Designing a Minibinder for a Hemerythrin Domain

A histidine with several glutamates nearby marks a helical surface of the target, a hemerythrin domain-containing protein from Actinomycetota.

Target sequence: MPDVIALLETDHREVEDLFSKAEDNTGAAKAQVVAKIATELTLHAEVEESLVYPAMREAGLDDMVDEAEQEHQQMKELVAQLQAADGASSEVDGIVAELKANVVHHVEEEEGEVFPKFRASVDQSTLDGLGERVEAAKARANA

Starting binder sequence: SEYREAYREVLRSDGADPLDRARAALRYVIRLFRRKMRRGESTPEERREYREVVLEIFDLERKAERAAQ

Predicted structure:
């Protein structure tokens, strides 16, 4: 069973693949991929905010969590802008580019600094337990 | 603007791997924009320019990745 960090890293790889697919497509196909990116990022952020970040705060990582939550708020704003925009316009391309840049930074900070610090701050059973809760939450959201 | 200057630096860098240059420019431009956002200093025009520049850097990154395959 993957622990919570492995599950979140898998989410990051999946979103990166979706951005690549969006860049390789145009028109309605691109709009479909962009909508899926918005859905996947929203679920990823909700899982982190409800389950993972509280555990990180208990482990003493408040400053890192504050930063990550600010990034989530910017992501949610960009998702809202995508929903308000024409799905095939050049305006959408700019919003998607800013969203991708936000995600690139978020992923680099989490995988390069936050996740290693969290792994060093808790035991493996904590990471495994969070992983089970994350999987359950995702199963309920996808049902 | 500072965003366009970072992009121009990628174009002027002789001898460096194009993918490495694109990634370095991206990190610099992201860091700059994030600093302005934290200070509440970004304007709609700066945000539009930021979006244009990161889009161009991502296109350059994709082209460099394909050339390396």
């Amino acid at each position: 069973m993957p622990d919570v960090i492995a599950l979140l890293e898998t989410d990051h790889r999946e979103v990166e693949d979706l951005f690549s697919k969006a860049e390789d497509n145009t028109g309605a196909a691109k709009a479909q991929v962009v909508a899926k990116i918005a859905t996947e990022l929203t679920l990823h952020a909700e899982v982190e905010e409800s389950l993972v970040y509280p555990a990180m705060r208990e482990a003493g990582l408040d400053d890192m969590v504050d930063e990550a939550e600010q990034e989530h708020q910017q992501m949610k704003e960009l998702v809202a802008q995508l929903q308000a925009a024409d799905g095939a316009s050049s305006e959408v391309d700019g919003i998607v580019a800013e969203l991708k840049a936000n995600v690139v930074h978020h992923v680099e900070e989490e995988e390069g600094e936050v996740f290693p610090k969290f792994r060093a701050s808790v035991d493996q059973s904590t990471l495994d337990g969070l992983g089970e809760r994350v999987e359950a939450a995702k199963a309920r959201a996808n049902a | 603007s500072e965003y366009r200057e970072a992009y121009r630096e990628v174009l002027r860098s002789d001898g460096a791997d194009p993918l490495d240059r694109a990634r370095a420019a991206l990190r610099y431009v992201i860091r700059l924009f994030r600093r302005k956002m934290r200070r509440g200093e970004s304007t709609p025009e700066e945000r539009r320019e930021y979006r244009e520049v990161v889009l161009e850097i991502f296109d350059l990154e994709r082209k460099a990745e394909r050339a390396a395959q």

All structures and binding effects here are computed, not measured. The binder has three helices. Helix 2 lies against that histidine, the target's H105, while helix 3 runs past the target's A97 and E98. Each step swaps binder residues in the running best, which at first is the starting design.

1. What happens to binding with I30→L, R34→E and R62→E? On helix 2, I30 touches target A101 and H105, while R34 hydrogen-bonds to H105 and forms salt bridges with E67 and E71. On helix 3, R62 touches target E23. Predicted binding decreases sharply, and no reliable bound structure emerges. Both new glutamates would face acidic residues, so repulsion is plausible, though no swap is tested alone.

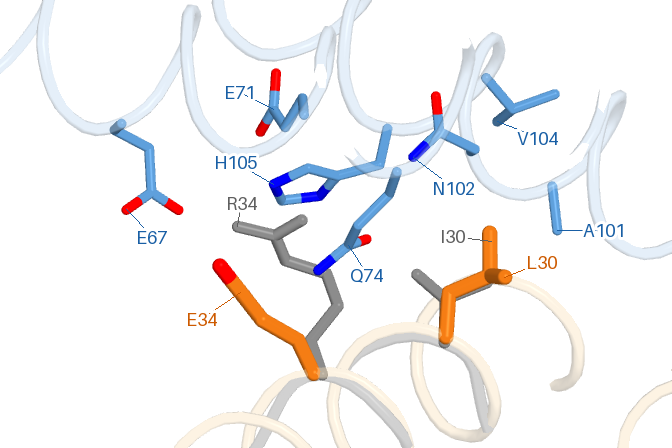
R34→E and I30→L overlaid on the earlier pose near target E67, E71 and H105, with old side chains gray, new ones orange and target residues blue. Only one of the repeated predictions is pictured each time, with dashes for its possible hydrogen bonds; some don't hold up in repeat predictions, and the text doesn't count them.

2. Suppose helix 3 takes Y50→H and R51→K. Y50 rests on target E98, while R51 pairs with E98, hydrogen-bonds to Q81 and touches G94 and I95. Is that an upgrade? No, a large predicted downgrade, with the binder's placement uncertain. Lysine keeps the charge, so arginine's reach and hydrogen bonding, or tyrosine's larger ring, may be what is missing.

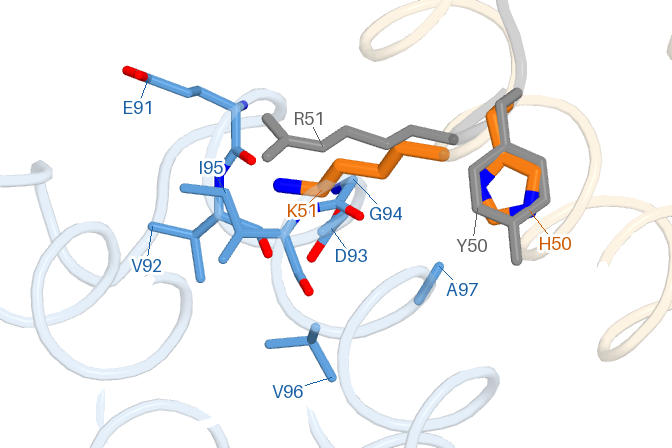
R51→K and Y50→H overlaid on the earlier pose near target G94, I95 and A97.

3. Would R34→H and R66→K be a step backward, given that R34 pairs with target E67 and E71, and helix 3's R66 with D24? Yes, modelled binding worsens. H34 still touches target H105, but those salt bridges disappear and nearby packing shifts. Either change could contribute in this version of the binder.

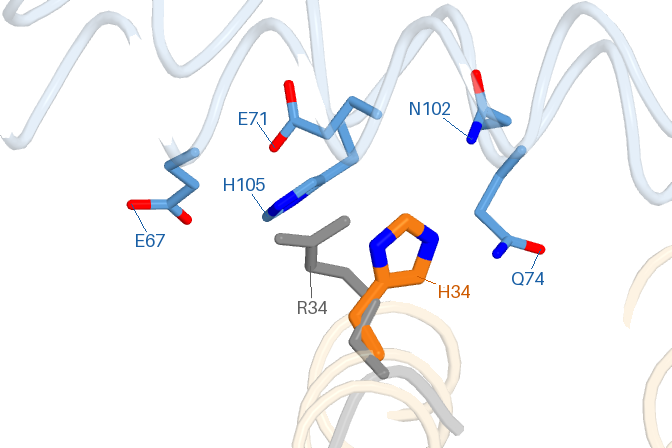
R34→H beside target E67, E71 and H105.

4. What happens with R47→S, F58→L and R62→M, all on helix 3? R47 pairs with target E77 and E98, F58 covers A97, K100, A101 and V104, and R62 meets E23. Predicted binding drops steeply, leaving no trustworthy complex. Losing R47's charge or F58's broad ring could explain it, but the effects cannot be separated.

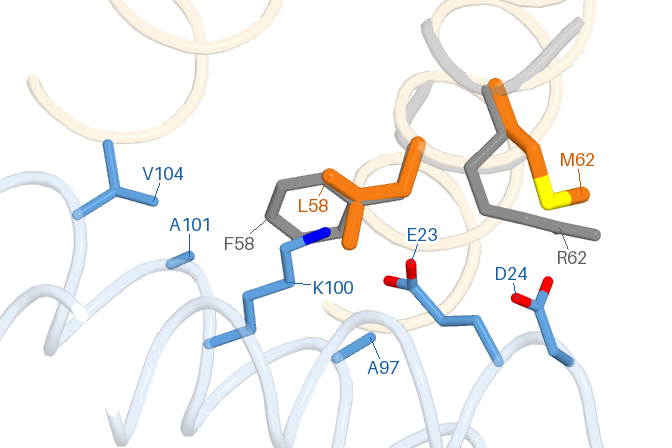
F58→L and R62→M overlaid on the earlier pose near target E23, A97 and K100.

5. Suppose M37→R and V54→L go in. M37, on helix 2, only grazes target Q74, and V54, on helix 3, touches A97. Is that an upgrade? Yes, a predicted upgrade, and this becomes the running best. R37 settles against target Q74, and L54 reaches A97, E98 and A101. Target V104 trades contact with binder F58 for I30. The longer side chains probably fill the interface better, though neither earns the credit alone.

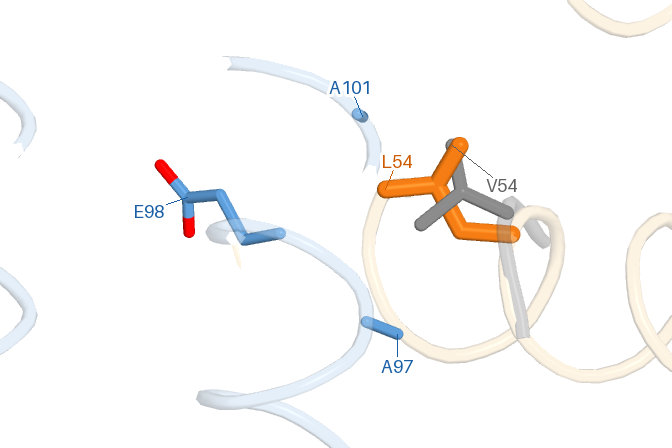
V54→L beside target A97, E98 and A101.

6. Would E2→P, L32→I and L60→A be a step backward? They sit on helices 1, 2 and 3 respectively, and none of the old residues steadily touches the target. No, the prediction is a step forward, and all three join the running best. The new residues also stay off the target, and binder I30 loses target V104. The contacts do not explain the gain, which might come from the binder's own fold.

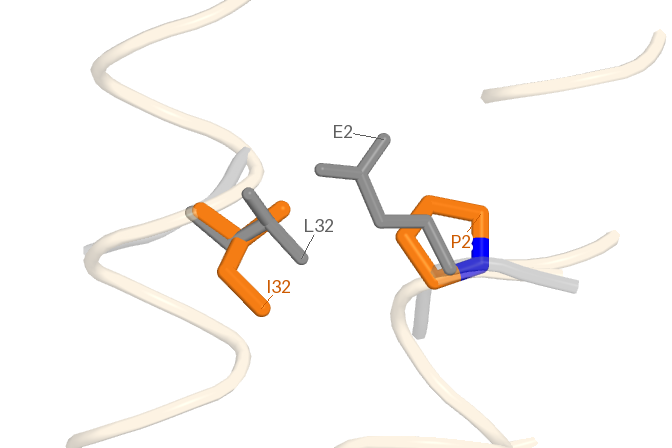
E2→P and L32→I, with no target residue close enough to draw.

7. What happens with R34→N, Y50→F and R51→F? R34 engages target E67, E71 and H105, Y50 touches E98, and R51 spans Q81, G94, I95 and E98. Computed binding decreases greatly, and the binder has no dependable placement. Phenylalanine cannot reproduce R51's salt bridge or hydrogen bond, which makes that swap a reasonable suspect.

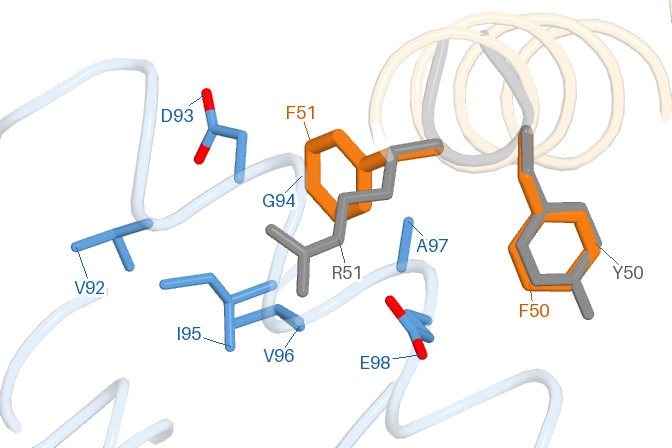
R51→F and Y50→F overlaid on the earlier pose near target G94, I95 and E98.

8. Suppose I30→E and R62→V replace the residues that touch target A101 and H105 and pair with E23, respectively. Is that an upgrade? No, a severe downgrade in the prediction, with no credible bound arrangement. Burying a carboxylate against target A101 is probably costly, and the lost positive charge may add to the damage.

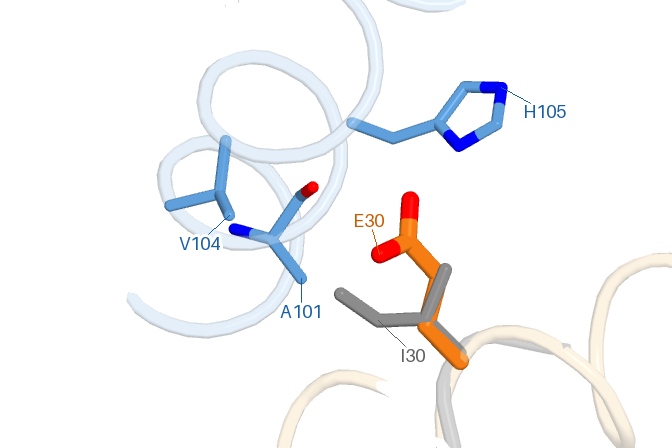
I30→E overlaid on the earlier pose near target A101, V104 and H105.

9. Would I30→M, R34→L and Y50→F be a step backward? I30 and R34 share target H105, and Y50 lies on E98. No, predicted binding more or less stands still, and the swaps are not kept. M30 adds target N102, F50 retains E98, and binder L26 picks up A101. L34 keeps target H105 without the bridges to E67 and E71, suggesting that the running best can spare them.

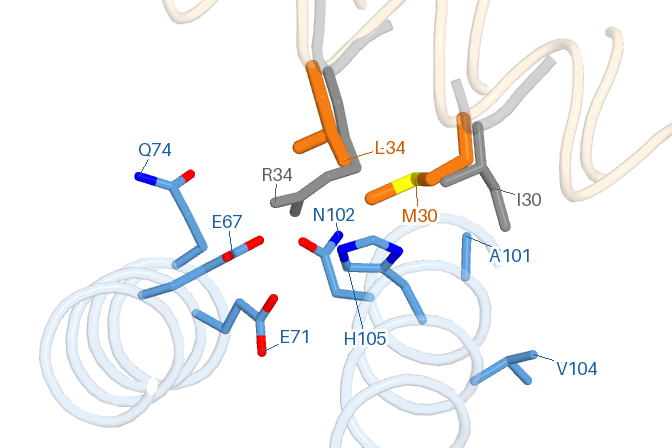
I30→M and R34→L beside target E67, E71, A101, N102 and H105.

10. What happens with R27→Y and F58→L? R27, on helix 2, pairs with target E108, and F58 covers A97, K100 and A101. Predicted binding decreases. Y27 touches target E108 without a salt bridge, and L58 no longer reaches A101. These losses apparently outweigh a new bridge from binder R62 to target D24.

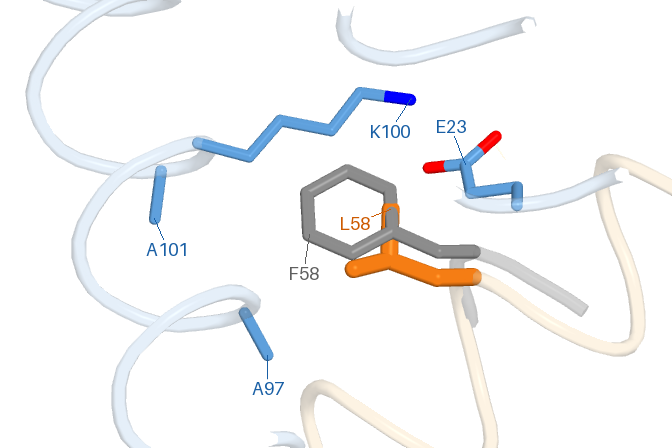
F58→L beside target A97, K100 and A101.

11. Suppose Y7→F goes into helix 1 and E46→V into helix 3, where neither old residue has a lasting target contact. Is that an upgrade? No, a modelled downgrade. Neither replacement engages the target, so the contacts offer no explanation.

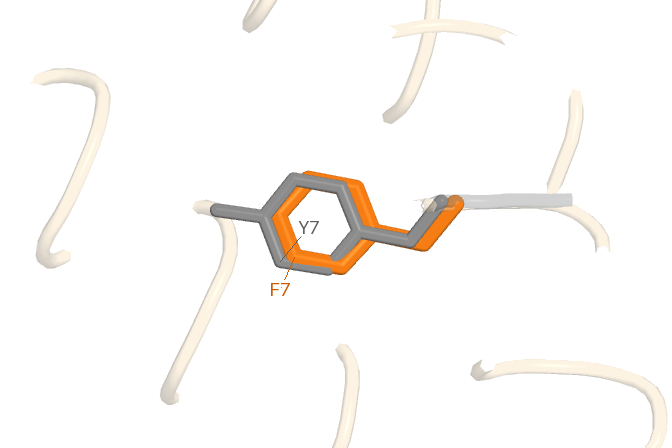
Y7→F, with no target residue close enough to draw.

12. Would I30→M and Y50→F alone be a step backward, with I30 on target A101 and H105, and Y50 on E98? No, the prediction is more like standing still, so the running best stays. M30 again adds target N102, F50 keeps E98, and binder L26 meets A101. Step 9 differs only by R34→L, so that swap looks roughly neutral here.

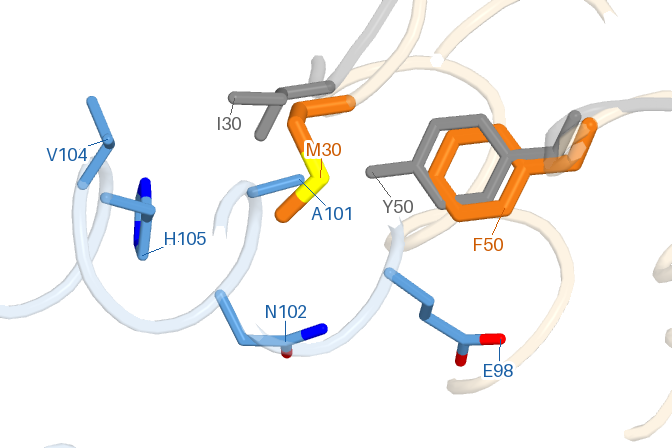
I30→M and Y50→F beside target E98, A101, N102 and H105.

13. What happens with D17→T and Y50→F? D17 sits in a loop with no steady target partner, and Y50 leans on target E98. Expected binding stays about put, and neither swap is carried forward. T17 stays off the target while F50 still covers E98, suggesting that the tyrosine hydroxyl is dispensable.

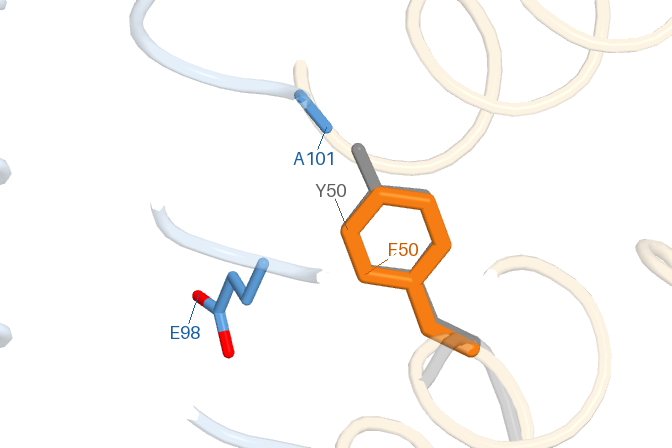
Y50→F beside target E98 and A101.

14. Suppose R34→N and R66→F replace the arginines paired with target E67 and E71, and with D24. Is that an upgrade? No, the prediction is a wash, and the running best stands. N34 just brushes target H105, and F66 finds no stable partner. The contrast with step 3 may reflect the different replacements or the swaps adopted since. With R34→N and Y50→F each tolerated, R51→F becomes the likeliest cause of the loss in step 7.

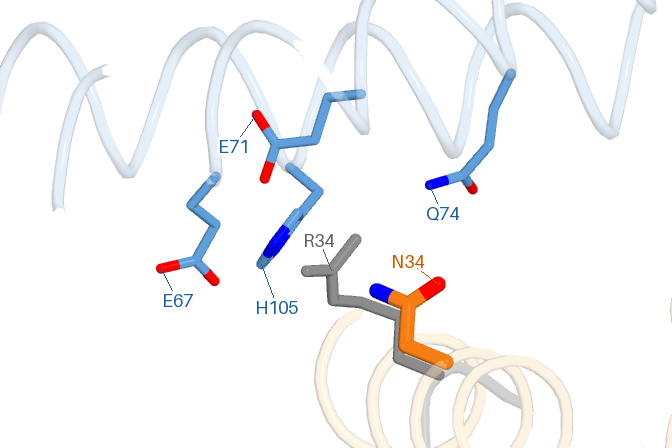
R34→N beside target E67, E71 and H105.

15. Would R34→E and L54→I be a step backward? R34 engages target E67, E71 and H105, and L54 covers A97, E98 and A101. Yes, predicted binding worsens greatly. E34 loses steady contact and I54 misses target A101, although binder R38 now pairs with E67. Since neutral residues can serve at position 34, charge repulsion is a likely cause, perhaps alongside poorer packing at 54.

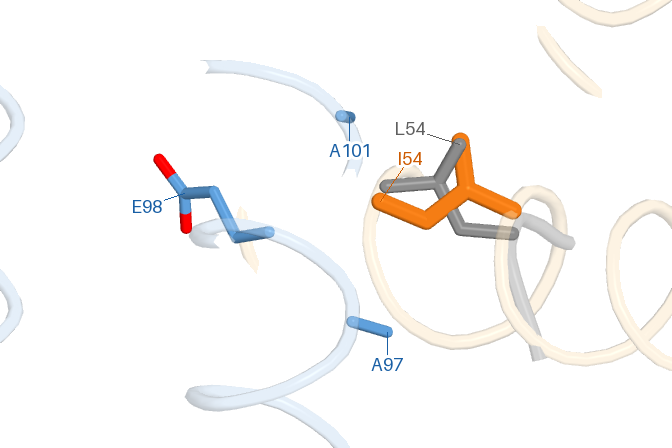
L54→I beside target A97, E98 and A101.

16. What happens with F33→N and R62→K? F33, on helix 2, touches target E98, and R62 pairs with E23. Computed binding holds roughly level, and the swaps are left behind. N33 lets go of the target, while K62 bridges to E23 and D24 and hydrogen-bonds to S20. Both swaps may be harmless, or a gain may offset a loss.

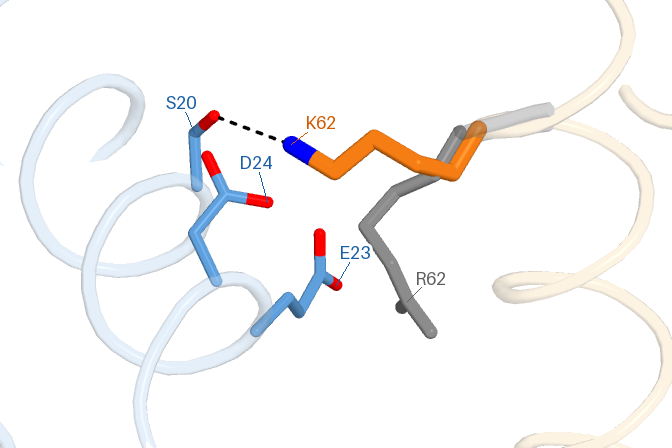
R62→K beside target S20, E23 and D24.

17. Suppose R34→M, R47→L and L54→H arrive together. R34 meets target E67, E71 and H105, R47 pairs with E98, and L54 lies across A97, E98 and A101. Is that an upgrade? No, a large predicted downgrade, with no clear binding position. A polar ring may fit badly over the target's alanines, and leucine cannot balance the charge of E98.

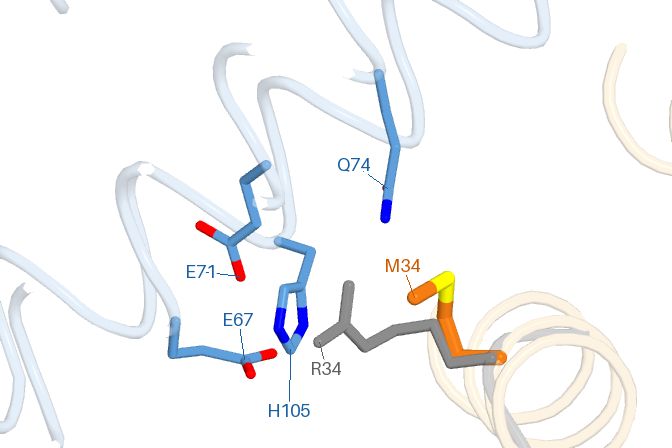
R34→M overlaid on the earlier pose near target E67, E71 and H105.

18. Would R47→A and Y50→N be a step backward, when both old residues touch target E98 and R47 also pairs with its charge? Yes, modelled binding becomes far worse. Neither shorter side chain keeps a steady target contact. Enclosing E98 therefore seems important, though each swap's share is unknown.

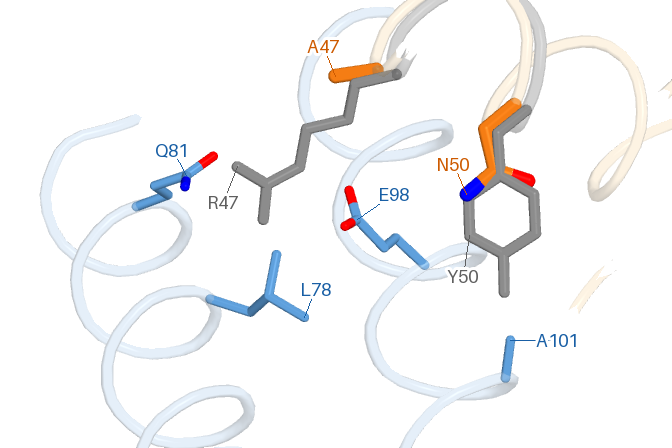
R47→A and Y50→N beside target L78, Q81, E98 and A101.

The best design overall comes from step 6. It carries E2→P, L32→I, M37→R, V54→L and L60→A, and is predicted to bind better than the start.

Final binder sequence: SPYREAYREVLRSDGADPLDRARAALRYVIRIFRRKRRRGESTPEERREYREVLLEIFDAERKAERAAQ

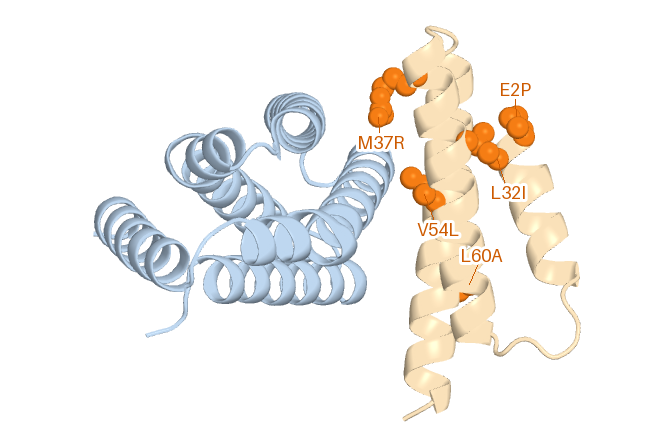
The final complex, with the target pale blue, the binder pale orange and side chains that differ from the start as orange spheres.

The predictions favor a binder that surrounds target E98 with arginines at 47 and 51 and with tyrosine or phenylalanine at 50. Along target A97, A101 and H105, they favor nonpolar bulk: leucine at 54, phenylalanine at 58, and isoleucine or methionine at 30. Around the rim, the favored design has R27 by target E108, R37 by Q74 and a positive residue at 62 by E23, while its salt bridges from 34 and 66 appear dispensable.

Because the swaps come in groups, these preferences are inferences. They argue against acidic residues at binder positions 30 and 34, against histidine at 54, and against trimming the side chains around target E98.